Q: What are the starting sequences, and how does the antibody sit?

A: The target is a DUF4625 domain-containing protein from Alistipes: MKKWFLFLIFIACAIPSCELKEVGPEQTTFPVITDEGATIEDGGRVSSVQKVYVQANISNQYGAFYAQVKYDVKWTDKNGVEHTEQKSTNAYYFKATSDTVFYEAIIPAQKAGSTVYWLIVVTNENGLSSVTEAQQYSVYAI

The starting antibody Fv is: VH: QVQLQQSGDDLVKPGASVKLSCKASGYTFTSHSIDWIKQRPGQGLEWIGRIKPKNGYTYYNEIFKGKATLTVDISSSTAYIQLSSLSSEDSAVYFCARALDGRLGLGYWGQGTSVTVSS VL: DIQMTQSPASLSASVGETVTITCRTSGDVGFRLAWYQQKQGKSPQLLVYNKNVLADGVPSRFSGSGSVTQYTLKISSLQPEDFGNYYCQHPSILKDTFGGGTKVEIK

The two are predicted to dock like this:
């Protein structure tokens, strides 16, 4: 909880019968990612024009504020030199059940010869984050 | 609970190979990667690589490519590191480690295996 | 590749003092920063992960902070059991990087 927000709570409790309510840093519950997947299996291959759709399933019990896909794109240039570019894309809420919140992201098409390594980061309102194991796919030319 | 039990220390000759083990218990072995870390006497920590037991995929620090080979045996919940063409620079303690559930911190460490290369 | 520069390389402090260790990164690592304590002859122990979250069982006198390229580990009210080596670490998808370490000695 931000200090600025806590200060607003204290101001609201200037009302006569109001008890001060402190929403503090006692939140220790991390978001729980219960499953994740993509339109490609770990170690699979996509073409240089295909997007990859990634889904995160998050327990509705512990909350989430936003989610991102972090992905590294690795390629070897014509001189044999390896390059890595670190990127991210937001995942967006698209539905929920009583137990699970679902987020979806799109990794844009990548150039042929690349390997993409990705994982999901979910962050709650208190700034606590959980992550998945990394997965990867390779990119072929059409 | 989560434990990583490493093999006993080794004394080896230059030019030989050695294979060290890291037996995992207290969790589903295929659910988390295993990291390997080298520490020479009196020196800092140096990341060797990571292996995903689920599919055997490996990630190496570039300086250890050709030196270290990471493997797993899922049936025994054991990760291995093989070090080849040993020289005195390979004398070190080797740790295996695993991240906390859903976190980016190595919360579980083996006790380390000391490898001594001598002629 | 992210390079990690840890400072100071060593420090001496008295019991009860507050010390700060700095880890500078060559690029933005966001929350992907951890701190470890290693006592002589032992395995490293995780102190802080996700830049500022204490691992279970770590005393509250330890705290992590920072952003972008500069991160700190603070030890308030230094205790005799706190001497040893401290390492920062950036866990990334393709590789981990450790800082060079800081030796903390008690005066």
């Amino acid at each position: 909880m931000k200090k600025w927000f806590l200060f607003l709570i204290f101001i609201a409790c200037a009302i006569p019968s109001c008890e001060l309510k402190e929403v503090g840093p006692e939140q220790t519950t991390f978001p729980v990612i219960t499953d994740e997947g993509a339109t490609i299996e770990d170690g699979g291959r996509v073409s240089s024009v295909q997007k990859v759709y990634v889904q995160a399933n998050i327990s509705n019990q512990y909350g989430a504020f936003y989610a991102q896909v972090k992905y590294d794109v690795k390629w070897t240039d014509k001189n044999g030199v390896e390059h890595t570019e670190q990127k991210s894309t937001n995942a967006y809420y698209f539905k929920a059940t009583s137990d699970t919140v679902f987020y979806e992201a799109i990794i844009p098409a990548q150039k042929a010869g690349s390997t993409v390594y990705w994982l999901i980061v979910v962050t709650n309102e208190n700034g606590l984050s959980s992550v998945t194991e990394a997965q990867q796919y390779s990119v072929y030319a059409i | 609970q989560v434990q990583l039990q490493q093999s006993g220390d080794d004394l080896v000759k230059p030019g030989a190979s050695v294979k060290l083990s890291c037996k995992a218990s207290g969790y589903t072995f295929t659910s988390h990667s295993i990291d390997w870390i080298k520490q020479r006497p009196g020196q800092g920590l140096e990341w060797i690589g990571r292996i995903k037991p689920k599919n055997g995929y490996t990630y190496y620090n570039e300086i250890f490519k050709g030196k270290a080979t990471l493997t797993v045996d899922i049936s025994s919940s054991t990760a291995y590191i093989q070090l080849s063409s040993l020289s005195s620079e390979d004398s070190a303690v080797y740790f295996c480690a695993r991240a906390l559930d859903g976190r980016l911190g190595l919360g579980y460490w083996g006790q380390g295996t000391s490898v001594t290369v001598s002629s | 590749d992210i390079q990690m520069t840890q400072s100071p390389a060593s420090l001496s402090a008295s019991v009860g003092e507050t010390v700060t260790i700095t880890c500078r990164t060559s690029g933005d690592v966001g929350f992907r920063l951890a701190w470890y304590q290693q006592k002589q002859g032992k395995s490293p122990q995780l102190l802080v992960y996700n830049k500022n979250v204490l691992a279970d069982g770590v005393p509250s006198r330890f705290s992590g902070s920072g952003s972008v390229t500069q991160y700190t580990l603070k030890i308030s009210s230094l205790q005799p059991e706190d001497f040893g080596n401290y390492y920062c670490q950036h866990p990334s998808i393709l590789k981990d990087t450790f800082g060079g370490g800081t030796k903390v000695e008690i005066k």

Structures and changes in binding are all computed, with nothing measured. Numbering is sequential along each chain; antibody residues are marked VH or VL, and the rest are the target's.

VH CDR-H1 and CDR-H2 make polar contacts with the target loops bearing Glu133 and Asp42, while CDR-H3 runs alongside Val131. VL Ile93 lies on the strands carrying Lys70 to Asp72 and Tyr117 to Leu119, and both chains meet Phe30.

Q: The first design has lysine in place of VH Arg103, serine in place of VL Arg32 and glycine in place of VL Ser92. Arg103 touches Phe30 and hydrogen-bonds to Ser130; the others graze Lys70 and Gln86, respectively. How does it fare?

A: It ranks better and becomes the incumbent, the design that further mutations build on. Lysine keeps both contacts, while the two VL positions disengage and a few other VL contacts lapse. Removing a positive charge near Lys70 may help, but no mutation is isolated.

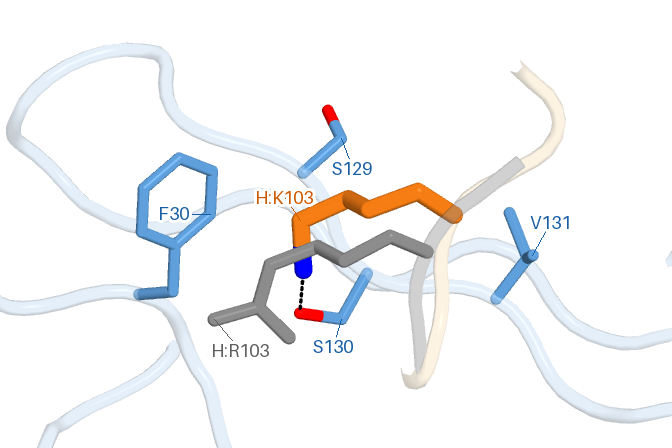
Lysine in place of VH Arg103 near Phe30 and Ser130, with the old side chain gray, the new orange and target residues blue. These views use one predicted model apiece and draw its polar contacts as dashes; a bond that most other predictions lack is treated as absent in the text.

Q: What about threonine in place of VH Ser33, arginine in place of VH Tyr57 and proline in place of VL Phe31? Ser33 hydrogen-bonds to Glu133, Tyr57 rests against Gly43 and Gln136, and Phe31 against Val121.

A: That ranks far worse. Threonine loses the hydrogen bonds, arginine keeps only Gln136, and proline lets go. Loosening several sites at once probably explains it.

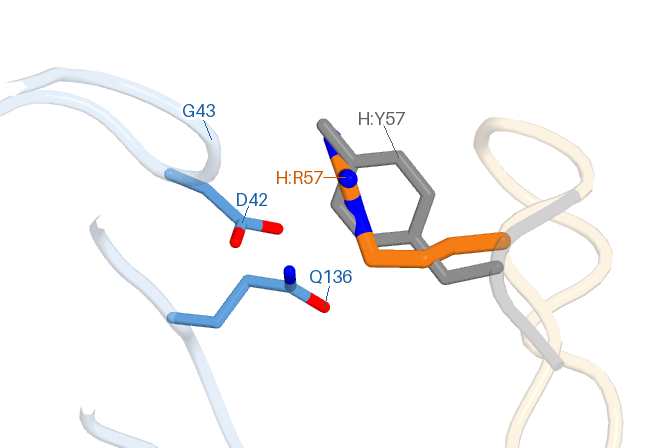
Arginine in place of VH Tyr57, with Asp42, Gly43 and Gln136.

Q: And glutamine alone in place of VH Lys103, which contacts Phe30 and Ser130?

A: It ranks better and is carried forward. Glutamine still touches Phe30 but hydrogen-bonds to the Ser129 backbone instead. A neutral amide may suit this uncharged patch better than a cation.

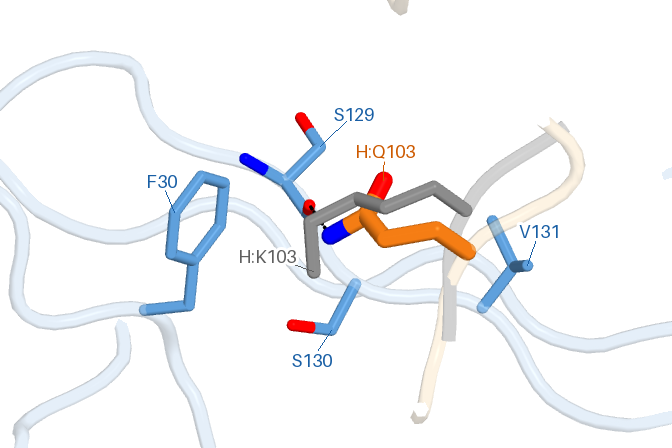
Glutamine in place of VH Lys103, with Phe30, Ser129 and Ser130.

Q: Next come arginine in place of both VH Ser33 and VH Tyr59, and aspartate in place of VL Ile93. Ser33 holds Glu133, Tyr59 meets Tyr117 and Gln136, and Ile93 spans Lys70 to Asp72, Tyr117 and Leu119.

A: The design ranks far worse, with no reliable binding pose. Aspartate would put a like charge beside Asp72 and give up hydrophobic contact, though either arginine could also be responsible.

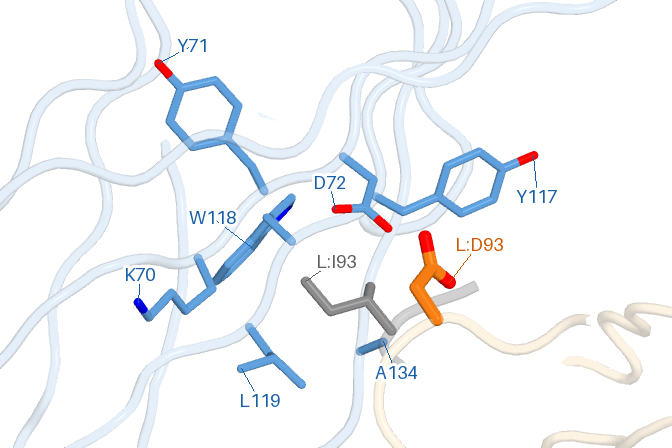
Aspartate in place of VL Ile93, laid onto the incumbent's pose near Asp72, Tyr117 and Leu119.

Q: Within VH, what of arginine in place of Lys52, serine in place of Asn55 and tyrosine in place of Gly102? Lys52 forms a salt bridge with Asp42 and bonds to the Ala134 backbone, Asn55 hydrogen-bonds to Asp42, and Gly102 pairs backbones with Val131.

A: Together they rank far worse. Arginine keeps its partners and adds Gln136, tyrosine preserves the backbone bond, and serine loses Asp42. That loss hardly explains so large a drop.

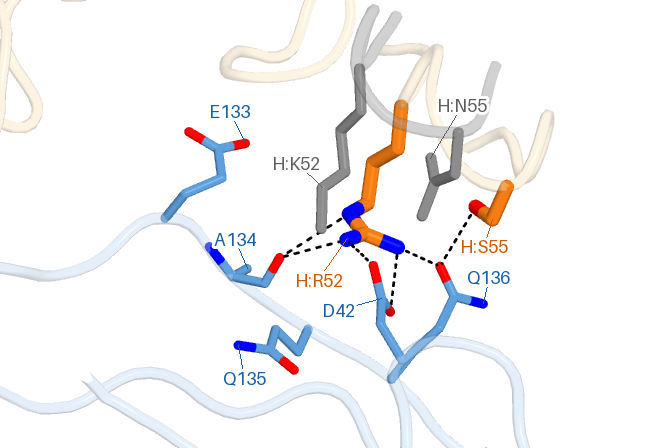
Arginine in place of VH Lys52 and serine in place of VH Asn55, near Asp42, Ala134 and Gln136.

Q: Suppose asparagine goes in place of VH Ser33, VH Tyr57 and VL Tyr49. They contact Glu133, the Asp42/Gly43/Gln136 patch and Phe30, respectively.

A: This ranks worse. Asn33 retains only the backbone bond, Asn57 merely brushes its neighbours, and Asn49 leaves Phe30. Small amides probably cannot cover what the rings did.

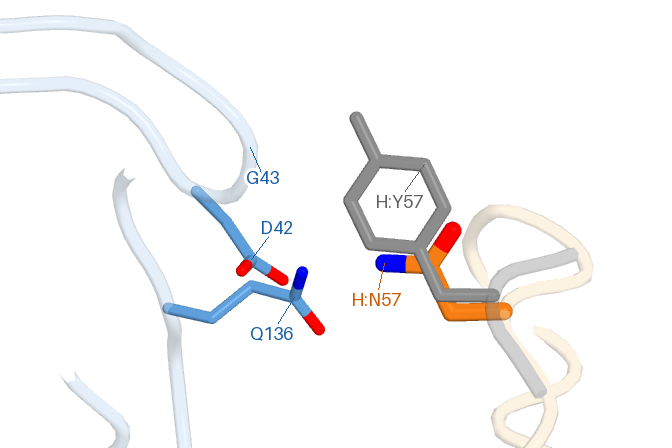
Asparagine in place of VH Tyr57, with Asp42, Gly43 and Gln136.

Q: What about aspartate in place of VL Asn52, which has no lasting target contact?

A: It ranks about the same, so the incumbent stays. Aspartate is equally out of reach, which presumably makes its charge unimportant.

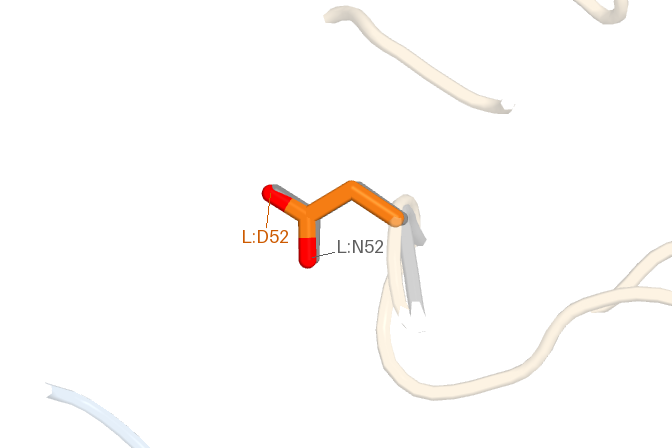
Aspartate in place of VL Asn52, with no target residue close enough to draw.

Q: How about alanine in place of VH Ser31, glutamine in place of VH Tyr59 and isoleucine in place of VL Tyr49? Ser31 skims Glu133, Tyr59 meets Tyr117 and Gln136, and Tyr49 leans on Phe30.

A: The ranking hardly moves, and none is kept. Alanine still skims Glu133, glutamine keeps Tyr117 without the Gln136 bond, and isoleucine reaches Phe30. VL Val53 gains Leu128 and VL Leu94 gains Asp72, perhaps compensating.

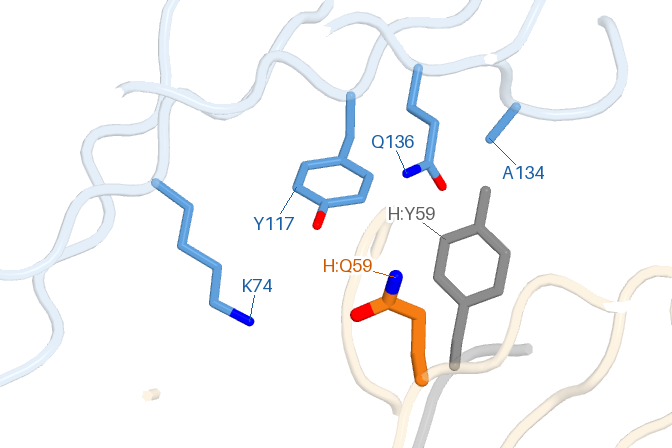
Glutamine in place of VH Tyr59, near Tyr117 and Gln136.

Q: And tyrosine in place of VH Leu104, which touches Val131, with asparagine in place of VL Leu94, which touches Tyr117?

A: The pair ranks level with the incumbent and is dropped. Both contacts survive, and asparagine adds hydrogen bonds to Asp72 and Lys74. These may only repay the cost of displacing water.

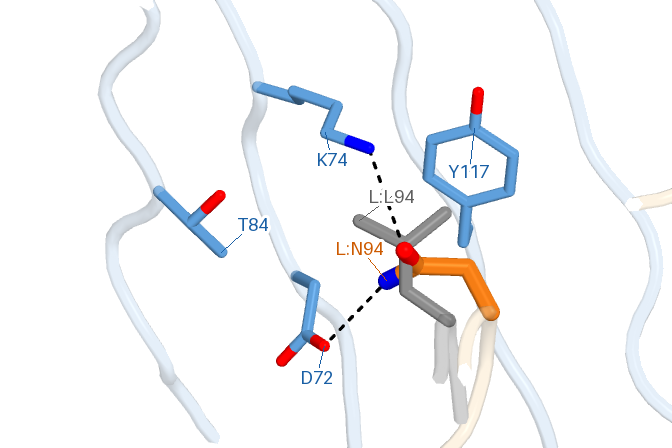
Asparagine in place of VL Leu94, with Asp72, Lys74 and Tyr117.

Q: What happens with histidine in place of VH Lys52, the partner of Asp42 and Ala134, and tryptophan in place of VL Ile93, on the strands around Tyr71 and Leu119?

A: It ranks far worse, and its placement is uncertain. Shorter, mostly neutral histidine would probably forfeit the salt bridge, and tryptophan may not fit.

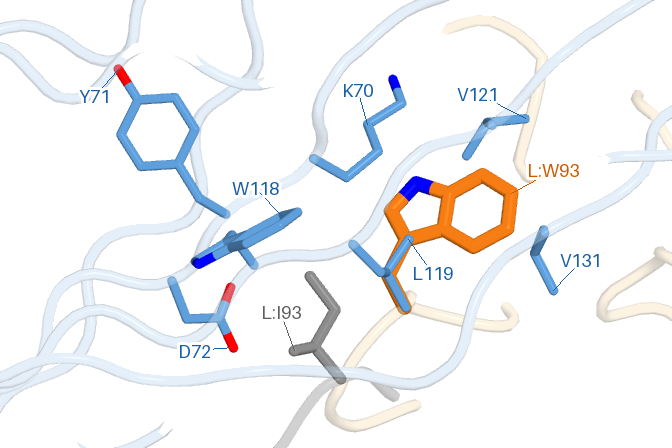
Tryptophan in place of VL Ile93, near Lys70, Asp72 and Leu119.

Q: Consider glutamine in place of VH Tyr57, serine in place of VH Gln103 and leucine in place of VL Tyr49. Tyr57 covers Asp42, Gly43 and Gln136, Gln103 bonds to Ser129, and both Gln103 and Tyr49 touch Phe30.

A: That combination ranks worse. Gln57 hydrogen-bonds to Gln136 but covers less, serine only grazes Val131, and leucine misses Phe30. The new bond apparently cannot offset the losses.

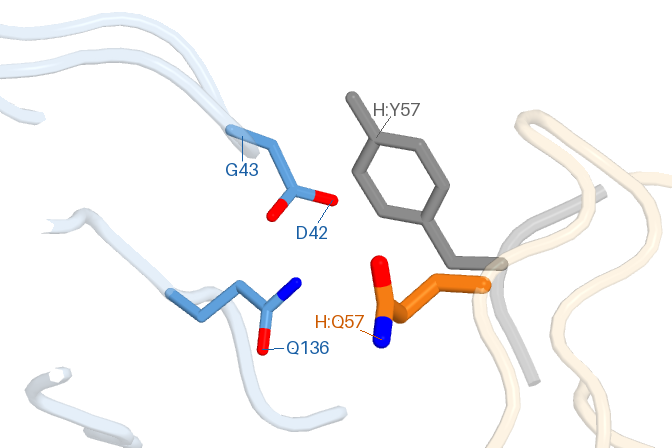
Glutamine in place of VH Tyr57, with Asp42, Gly43 and Gln136.

Q: What of alanine in place of VH Gly102, backbone partner of Val131, and leucine in place of VL Ile93, against Lys70 to Asp72, Tyr117 and Leu119?

A: Conservative as they look, they rank far worse, and no dependable pose emerges. Glycine's backbone freedom or isoleucine's branching may matter; this design cannot separate them.

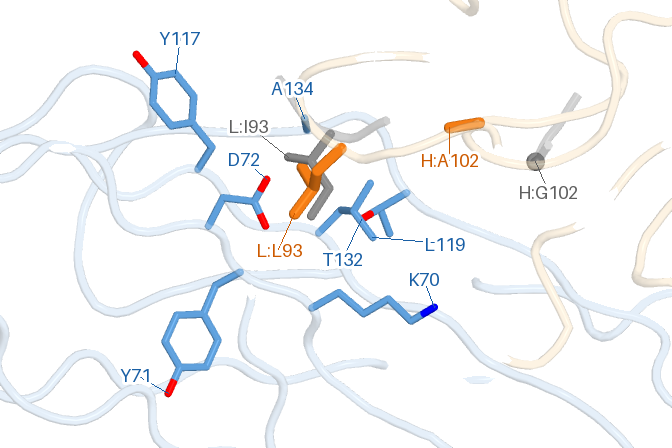
Leucine in place of VL Ile93 and alanine in place of VH Gly102, near Tyr71, Leu119 and Thr132.

Q: And lysine in place of VH Asn55, which bonds to Asp42, with serine in place of VH Gln103, which meets Phe30 and Ser129?

A: The result ranks worse. Lysine bonds to the Asp42 backbone without forming a salt bridge, and VH Tyr57 slips off Asp42. Serine again loses both partners, probably being too short.

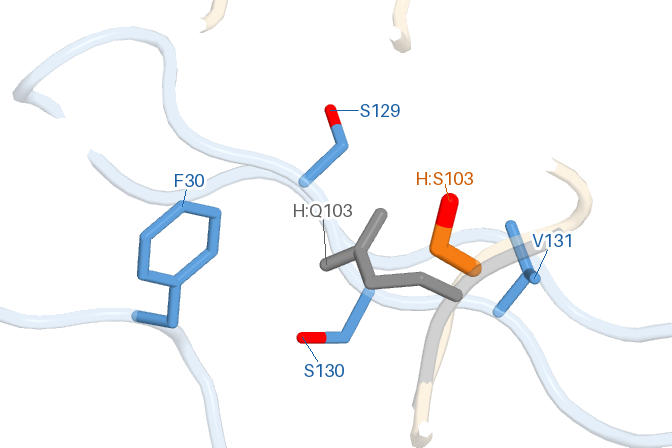
Serine in place of VH Gln103, with Phe30, Ser129 and Val131.

Q: How about glutamate in place of VH Gly105, which makes no stable contact, and valine in place of VL Phe31, which touches Val121?

A: This ranks better and takes over as incumbent. Glutamate stays clear, while valine touches Val121 and Ser129. VL Asn50 and Val53 gain Phe30 as VH Gln103 leaves it, and VL Leu94 gains Asp72. The smaller side chain may let VL settle closer, though glutamate could contribute indirectly.

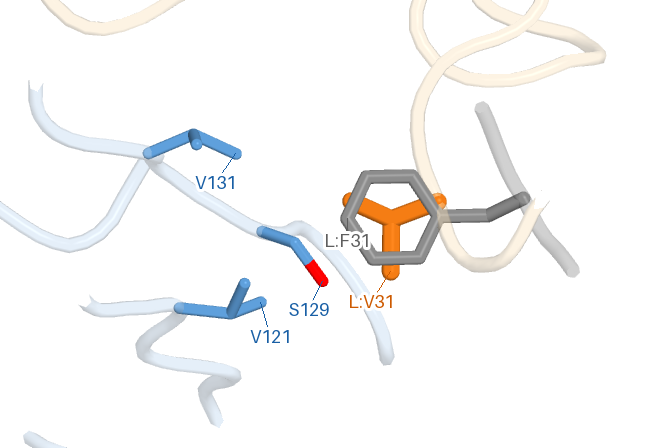
Valine in place of VL Phe31, with Val121, Ser129 and Val131.

Q: And tyrosine in place of VL Leu94, now against Asp72 and Tyr117?

A: It ranks worse. Tyrosine adds Lys74 and a hydrogen bond to Thr84, but VL Val31 loses Val121 and Ser129, and VL Asn50 loses Phe30. The bulky ring may shift VL out of position.

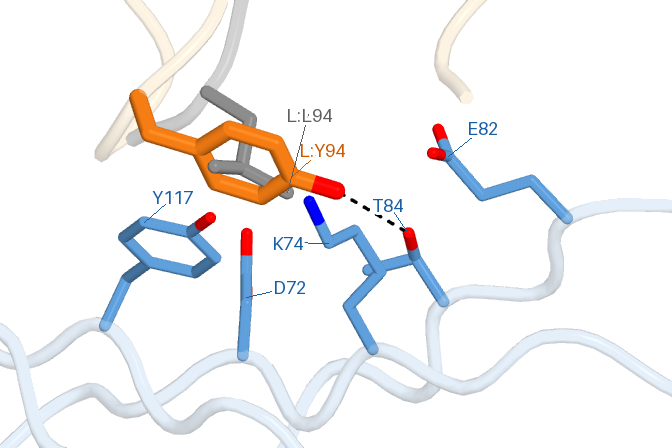
Tyrosine in place of VL Leu94, with Asp72, Lys74, Thr84 and Tyr117.

Q: Which design is best overall?

A: The one carrying VH Gln103 and Glu105 with VL Val31, Ser32 and Gly92. It ranks far better than the start, with a confidently predicted interface: VH: QVQLQQSGDDLVKPGASVKLSCKASGYTFTSHSIDWIKQRPGQGLEWIGRIKPKNGYTYYNEIFKGKATLTVDISSSTAYIQLSSLSSEDSAVYFCARALDGQLELGYWGQGTSVTVSS VL: DIQMTQSPASLSASVGETVTITCRTSGDVGVSLAWYQQKQGKSPQLLVYNKNVLADGVPSRFSGSGSVTQYTLKISSLQPEDFGNYYCQHPGILKDTFGGGTKVEIK

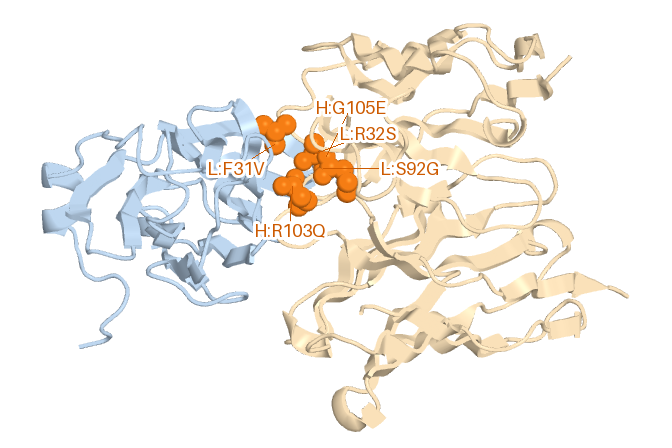
The final complex, target pale blue and binder pale orange, with side chains differing from the start as orange spheres.

Q: What does this target want from a binder?

A: The predictions favor small, polar VH Ser33 at Glu133, positive VH Lys52 and the amide of VH Asn55 at Asp42, and aromatic VH Tyr57 over Gly43. They also favor VH Gly102 beside Val131 and branched, hydrophobic VL Ile93 on the strands. Every design altering these ranks worse, though always with accompanying mutations.

The clearest single preference is glutamine over lysine at VH 103, reaching the Ser129 backbone. Compact VL Val31 appears to suit Val121, and VL Tyr49, Asn50 and Val53 cover Phe30. VH 59 and 104 seem more tolerant.

The predictions argue against tyrosine at VL 94 and, less directly, serine at VH 103, as well as adding local contacts at the expense of the wider fit.